# Substitutions in a minibinder for the ribonuclease P protein

A tyrosine stands on one helix of the ribonuclease P protein component from Planctomycetota, its broad aromatic ring tipped with a hydroxyl. That protein was the target for a 65-residue minibinder, altered in successive trials, each compared with the running best. All structures and outcomes here were computed rather than measured, and may be mistaken.

Target sequence: MNSPRHPLKFPKMLRVRSRLDFAAVYERGVRVSDGCLSLVVLPNDRPTSRLGLAVSKRCGNAVCRNRLKRRLREVFRQSRADLPMGLDLVVQPRADTPLKLDALRQSLISLAKRAARKLAARSREQQAESATGGDSIAGGAS

Starting binder: QSEEERLREEVRYLYEALADYGINGDEETKKEAIRRYNRAKKISPKKAERAKERYKDFFEIELDV

The two are predicted to dock like this:
């Protein structure tokens, strides 16, 4: 019944190997959050950022969750010029997140930039440890 | 496929199953998350426990295993 986009037509038996790798992002990504969204973010080796969605059933029924997913995808597409490049972003809306597009967009852009800064600082720290022989790891983050 | 690669794959499957459970919250995804946790634990208890802790932190629920 689903014409061209159904698995039967493109039986990605393995469904596109995850345009982003959720497990890698969850395992190694940095977390940032505000009152609207929680993100886990990991650098990728690509020129573009990629979106993954983790919309919990606590956000509502299937209709509500699909609407929220659609809004988040739209916000991501609209925000590409304002988002840092080369990030895999797993976005988890909070259960009581506002549904206004402007609020979601402001949150997404702000959090992505914060995550990029955390990732850059983490990368610089790791490189400094390798280059200078490494010091005790303070572990104080954030 | 090396032992390191196999562990990496089991850990990846575990994180995916935990996220599915956190999103869906049903018995089917819970059972799969427990199964993957137990498989990963047999290879690396540390990595399995870390995944459980990060799952708890991100989804604010706990996998009772």
């Amino acid at each position: 019944m689903n014409s061209p986009r159904h698995p039967l037509k493109f039986p990605k038996m393995l469904r596109v190997r995850s345009r982003l790798d959720f497990a890698a992002v969850y395992e190694r990504g940095v977390r940032v959050s505000d009152g609207c969204l929680s993100l886990v973010v990991l650098p990728n080796d690509r020129p573009t950022s990629r979106l993954g969605l983790a919309v919990s059933k606590r956000c509502g029924n299937a209709v509500c969750r699909n609407r929220l997913k659609r809004r988040l995808r739209e916000v991501f597409r609209q925000s590409r010029a304002d988002l840092p490049m080369g990030l895999d972003l797993v976005v988890q809306p909070r259960a009581d997140t506002p549904l206004k597009l402007d609020a979601l967009r402001q949150s997404l852009i702000s959090l992505a930039k914060r995550a990029a800064r955390k990732l850059a600082a983490r990368s610089r720290e790791q490189q400094a440890e390798s280059a200078t022989g490494g010091d005790s790891i303070a572990g104080g983050a954030s | 496929q090396s032992e390191e690669e196999r562990l990496r794959e089991e850990v990846r499957y575990l994180y995916e199953a935990l996220a599915d459970y956190g999103i869906n919250g049903d018995e089917e995804t819970k059972k799969e998350a427990i199964r993957r946790y137990n498989r990963a634990k047999k290879i690396s208890p540390k990595k399995a426990e870390r995944a459980k802790e990060r799952y708890k932190d991100f989804f604010e629920i706990e996998l009772d295993v």

## Trial 1: Lysine for Arg12, glutamate for Asn24

With lysine in place of Arg12 and glutamate in place of Asn24, the binder likely ranked alongside the running best, the starting design. Both substitutions lay in the binder's first helix, one keeping a positive charge and the other adding a negative one. Neither design could be placed reliably on the target, and the start was retained.

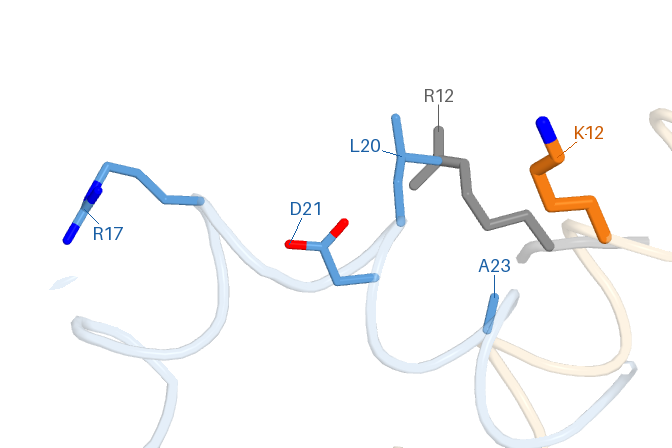
Lysine (orange) in place of binder Arg12 (gray), with target Arg17, Leu20, Asp21 and Ala23 (blue). Each close-up shows one of several predicted models, with close polar atoms joined by dashes; only those that persist from model to model count as bonds in the text.

## Trial 2: Glutamine for Tyr15, threonine for Ile23, tyrosine for Arg50

Predicted binding after putting glutamine in place of Tyr15, threonine in place of Ile23 and tyrosine in place of Arg50 was reduced. The first helix became more polar and the third lost a charge, but placement remained too uncertain for contacts to explain the decline.

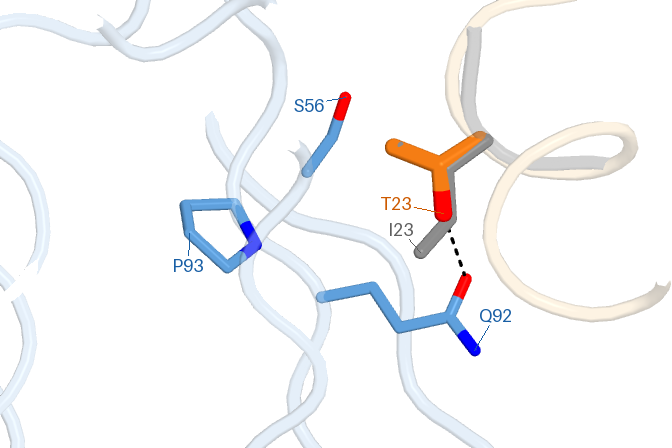
Threonine in place of binder Ile23, the old binder overlaid on the new pose, with target Ser56, Gln92 and Pro93.

## Trial 3: Glutamate for Arg12, phenylalanine for Tyr15

According to the structural model, glutamate in place of Arg12 with phenylalanine in place of Tyr15 decreased binding. One reversed a charge and the other removed a hydroxyl, again with no dependable interface to interpret.

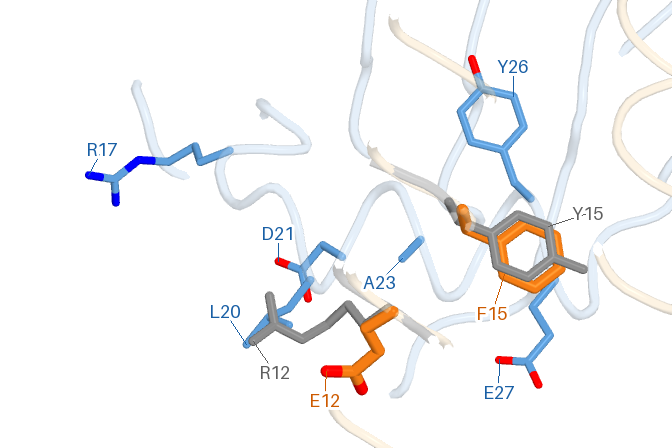
Binder Glu12 and Phe15, with target residues including Arg17, Leu20, Tyr26 and Glu27.

## Trial 4: Tyrosine for Phe59

The variant with tyrosine in place of Phe59 was predicted to engage the target less strongly than the running best did. The added hydroxyl, on the third helix, left the binding arrangement unresolved, and the start still stood.

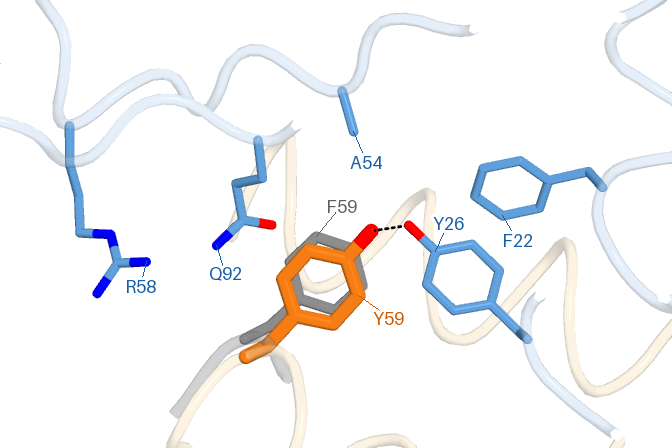
Tyrosine in place of binder Phe59, with target residues including Phe22, Tyr26 and Gln92.

## Trial 5: Methionine for Ala19, tyrosine for Phe58

The variant with methionine in place of Ala19 and tyrosine in place of Phe58 probably bound far better, by prediction. A well-defined complex appeared. Binder Met19 reached from the first helix to target Phe22 and Tyr26. From the third helix, binder Tyr58 lay against target Tyr26 and Val40, its backbone hydrogen-bonding to target Gln92.

Methionine is long and flexible enough to cover aromatic rings that alanine might not reach, and having both helices meet target Tyr26 may have settled the pose. Neither substitution was tested alone, and both were carried forward.

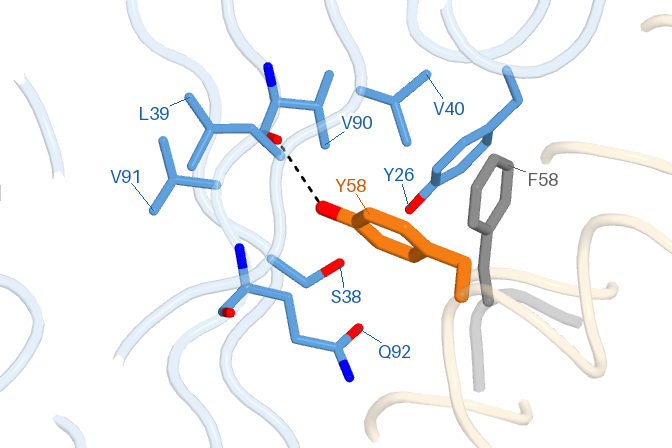
Tyrosine in place of binder Phe58, with target residues including Tyr26, Val40 and Gln92.

## Trial 6: Glutamate for Asp57

With glutamate in place of Asp57, the binder likely ranked above the running best in predicted binding. The aspartate, on the third helix, had formed a salt bridge with target Arg31, whereas the longer glutamate merely rested against it. The contacts did not explain the gain. Glu57 was kept.

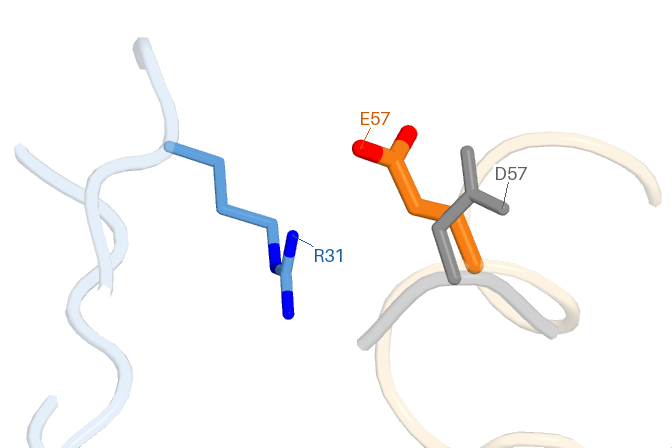
Glutamate in place of binder Asp57, with target Arg31.

## Trial 7: Tyrosine for Phe59

Modelled binding after putting tyrosine in place of Phe59, now on the updated binder, was sharply reduced. The phenylalanine had nestled against target Tyr26 and Gln92, its backbone hydrogen-bonding to target Arg58. The binder adopted a different pose, with the tyrosine touching and hydrogen-bonding to target Arg31 instead. A hydroxyl needs room and a polar partner, and the original niche may have lacked them.

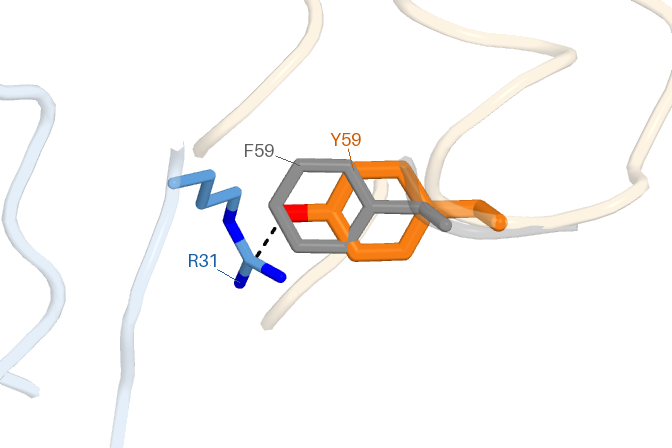
Tyrosine in place of binder Phe59, the old binder overlaid on the new pose, with target Arg31.

## Trial 8: Leucine for Arg54

According to the structural model, leucine in place of Arg54 greatly decreased binding. From the third helix, the arginine had leaned on target Glu27 and hydrogen-bonded to the backbone of target Tyr26 and Gly29, where a helix gives way to a loop. Leucine's side chain cannot make such bonds, which may be why the variant had no reliable placement.

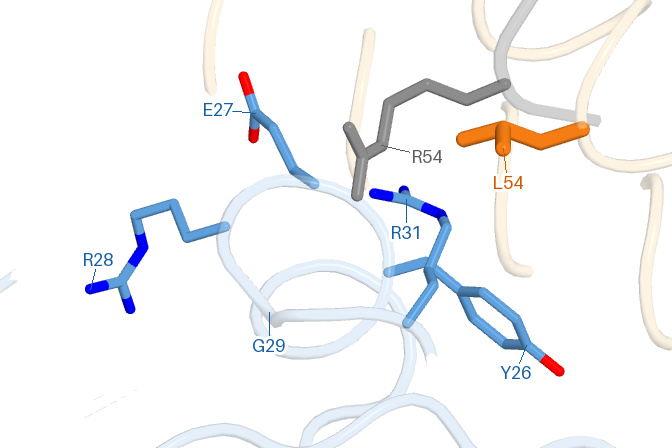
Leucine in place of binder Arg54, with target Tyr26 through Gly29, and Arg31.

## Trial 9: Glutamine for Glu9, leucine for Tyr15

The variant with glutamine in place of Glu9 and leucine in place of Tyr15 was predicted to engage the target far less strongly than the running best did. Binder Glu9 had made no lasting contact, while Tyr15 had covered target Ala23, Tyr26 and Glu27. The pose became uncertain. Leucine may have been poorly suited to the charged Glu27, though the two substitutions were not separated.

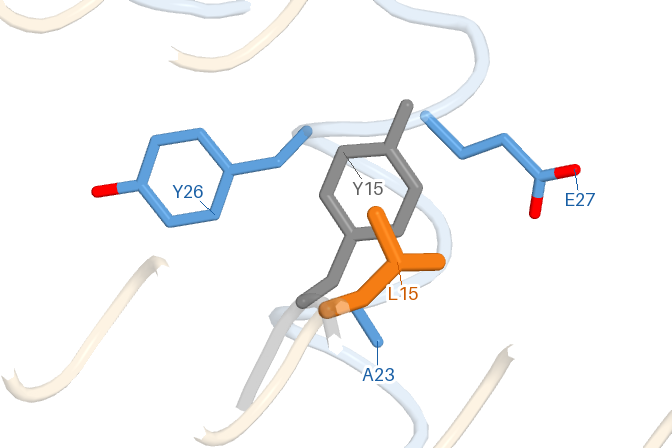
Leucine in place of binder Tyr15, with target Ala23, Tyr26 and Glu27.

## Trial 10: Threonine for Tyr15, glutamine for Arg50, methionine for Tyr55

The variant with threonine in place of Tyr15, glutamine in place of Arg50 and methionine in place of Tyr55 probably bound better in the model. Binder Thr15 still touched target Ala23 and Glu27 and added a hydrogen bond to the latter, but left target Tyr26. Binder Met55 met that ring, where Tyr55 had had no steady partner. Gln50 gave up the arginine's hydrogen bond to the backbone of target Glu27.

Elsewhere, binder Arg12 reached target Leu20, and binder Glu16 gained packing and a backbone hydrogen bond with target Arg19 while escaping the like charge of target Asp21. Binder Arg54 lost its bond to target Gly29. The smaller residue at 15 may have let the helices settle differently, but no single substitution could be credited. All three were carried forward.

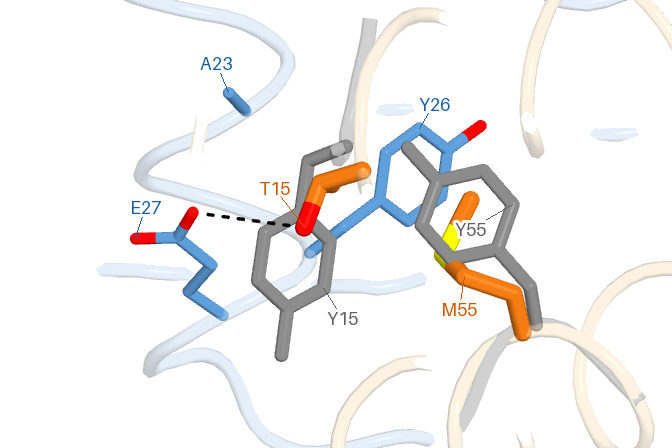
Binder Thr15 and Met55, with target Ala23, Tyr26 and Glu27.

## Trial 11: Asparagine for Asp20, proline for Glu60

With asparagine in place of Asp20 and proline in place of Glu60, the binder likely ranked far below the running best in predicted binding. Neutral Asn20 lost the salt bridge to target Arg19. Pro60, in the loop after the third helix, still touched target Arg58 but lost both a salt bridge and a backbone hydrogen bond to it; proline has neither a charge nor a backbone NH. The pose shifted, and despite new contacts elsewhere, binder Thr15 parted from target Glu27. Either substitution could have been responsible.

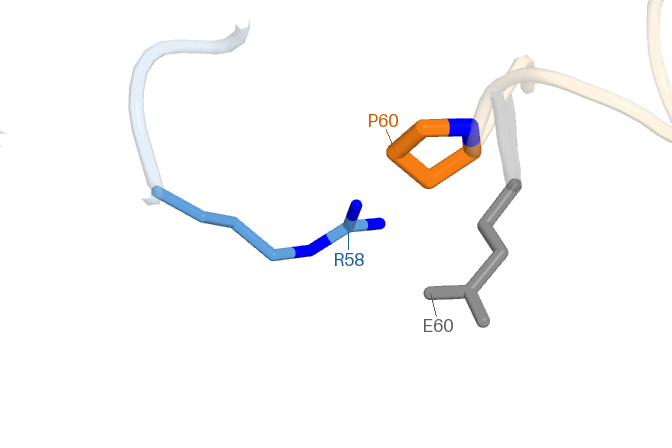
Proline in place of binder Glu60, the old binder overlaid on the new pose, with target Arg58.

## Trial 12: Isoleucine for Glu16, arginine for Tyr58

Computed binding after putting isoleucine in place of Glu16 and arginine in place of Tyr58 was reduced. Binder Ile16 touched target Arg19, Leu20 and Ala23, but lacked the glutamate's salt bridge and backbone hydrogen bond to Arg19. The new arginine kept the tyrosine's contacts with target Tyr26, Val40 and Gln92, lost target Arg31, and hydrogen-bonded to the backbone of target Gly29 rather than Tyr26. Both substitutions made the binder more positive beside target arginines, a plausible cost.

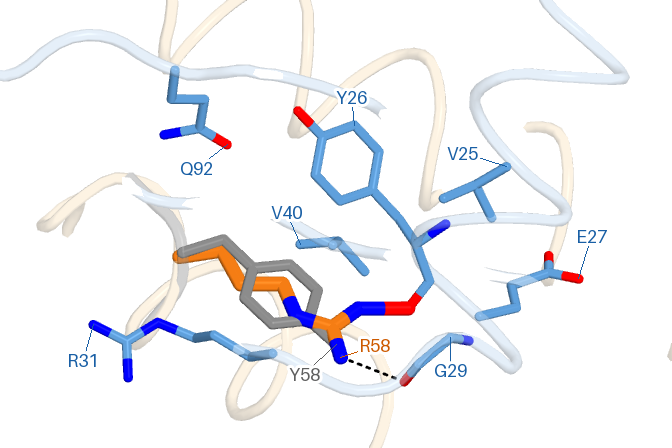
Arginine in place of binder Tyr58, with target residues including Tyr26, Gly29, Arg31, Val40 and Gln92.

## Trial 13: Aspartate for Asn24

According to the structural model, aspartate in place of Asn24 decreased binding. The asparagine had only grazed target Lys57, while the aspartate formed a salt bridge with it, so the contacts did not account for the loss. An exposed ion pair may not repay the cost of shedding water.

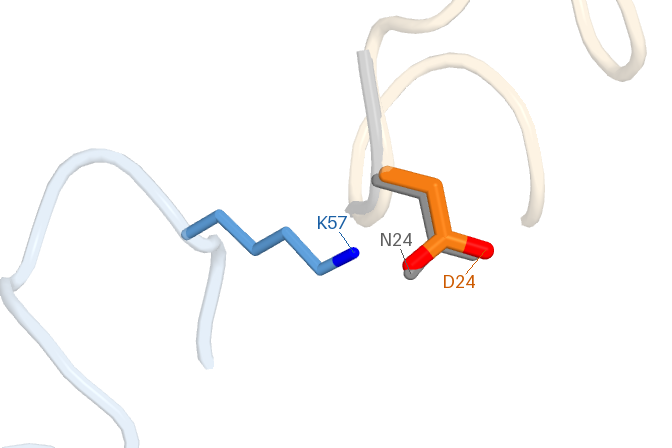
Aspartate in place of binder Asn24, with target Lys57.

## Trial 14: Methionine for Glu16, leucine for Met19, lysine for Ile23

The variant with methionine in place of Glu16, leucine in place of Met19 and lysine in place of Ile23 was predicted to engage the target far less strongly than the running best did. These first-helix positions had held target Arg19, the Phe22 and Tyr26 rings, and Ala54 and Lys57, respectively. No trustworthy pose remained. The lost negative charge, the shorter branched leucine and a lysine near target Lys57 could each have contributed.

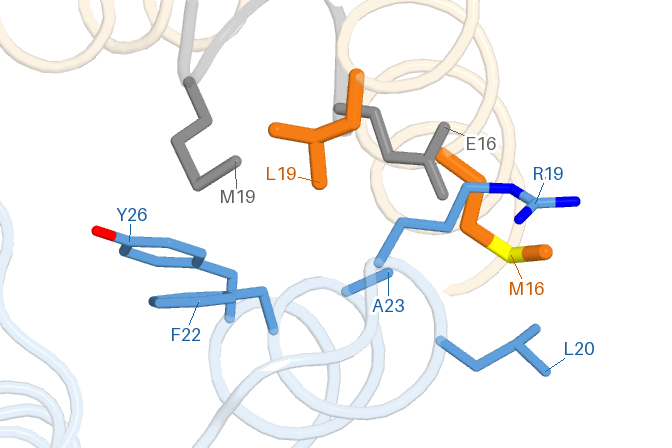
Binder Met16 and Leu19, with target residues including Arg19, Phe22 and Tyr26.

## Trial 15: Glycine for Ile23

The variant with glycine in place of Ile23 probably bound far worse, by prediction. The isoleucine had pressed against target Ala54 and shared a backbone-to-backbone hydrogen bond with target Lys57. Glycine removes the side chain and tends to loosen helices, and either effect might explain why the binder lost its defined position.

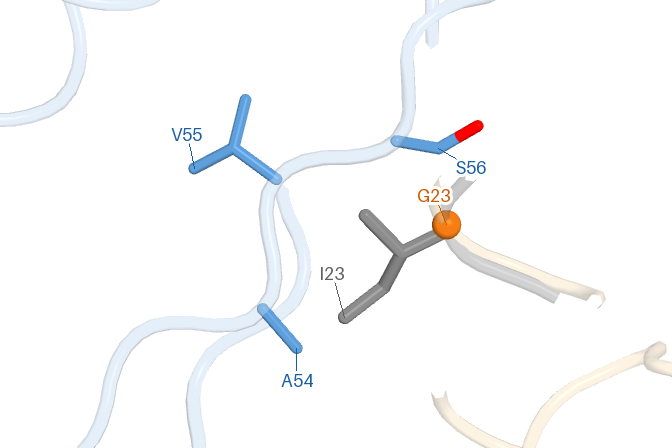
Glycine in place of binder Ile23, the variant overlaid on the earlier pose, with target Ala54, Val55 and Ser56.

## Trial 16: Glutamine for Glu60

With glutamine in place of Glu60, the binder likely ranked alongside the running best in predicted binding. The salt bridge to target Arg58 disappeared, the backbone hydrogen bond survived, and binder Thr15 gained contact with target Tyr26. The charge at 60 therefore seemed dispensable, although the running best kept its glutamate.

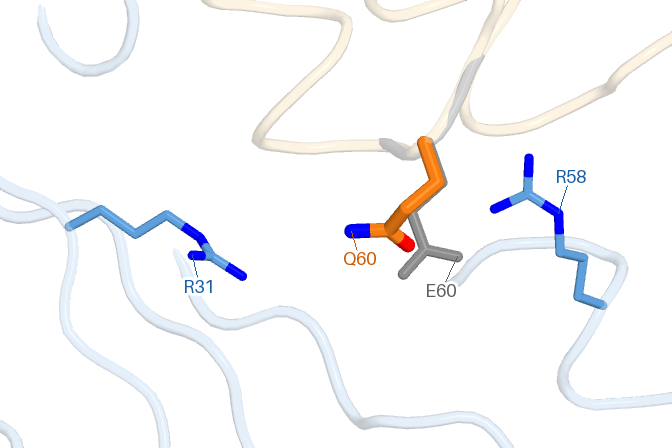
Glutamine in place of binder Glu60, with target Arg31 and Arg58.

## The final design

The overall best came from trial 10 and carried Thr15, Met19, Gln50, Met55, Glu57 and Tyr58. It had a confidently modelled interface and was predicted to bind far better than the start.

Final binder: QSEEERLREEVRYLTEALMDYGINGDEETKKEAIRRYNRAKKISPKKAEQAKERMKEYFEIELDV

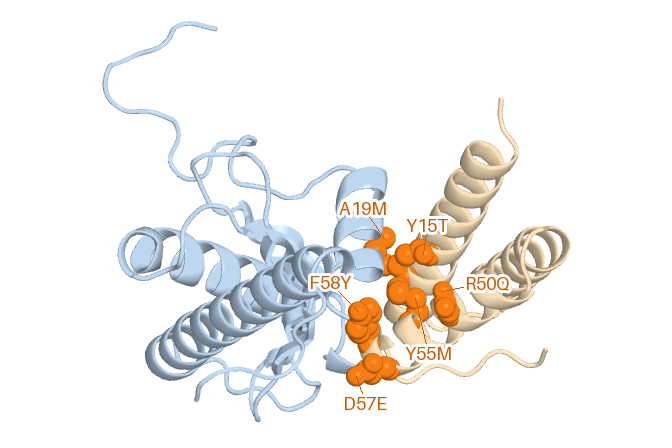
The final complex, with the target pale blue, the binder pale orange and side chains that differ from the start as orange spheres.

## What this target wants

The predictions favored surrounding target Tyr26 with flexible hydrophobic and aromatic side chains: methionines at binder positions 19 and 55, tyrosine at 58 and phenylalanine at 59. Beside that cluster, they favored the hydrophobic bulk of binder Ile23 against target Ala54, and the long hydrogen-bond donor Arg54 reaching the target backbone. Single substitutions gave the clearest warnings, against glycine at 23, leucine at 54 and tyrosine at 59.

At the rim, the favored design paired binder Thr15 with target Glu27 and the acidic Glu16 and Asp20 with target Arg19, though these were only tested alongside other substitutions. Position 60 hydrogen-bonded through its backbone to target Arg58 with either glutamate or glutamine, making proline a risky choice. Salt bridges alone were a poor guide: the predictions preferred glutamate at 57 and asparagine at 24 over aspartates that formed them.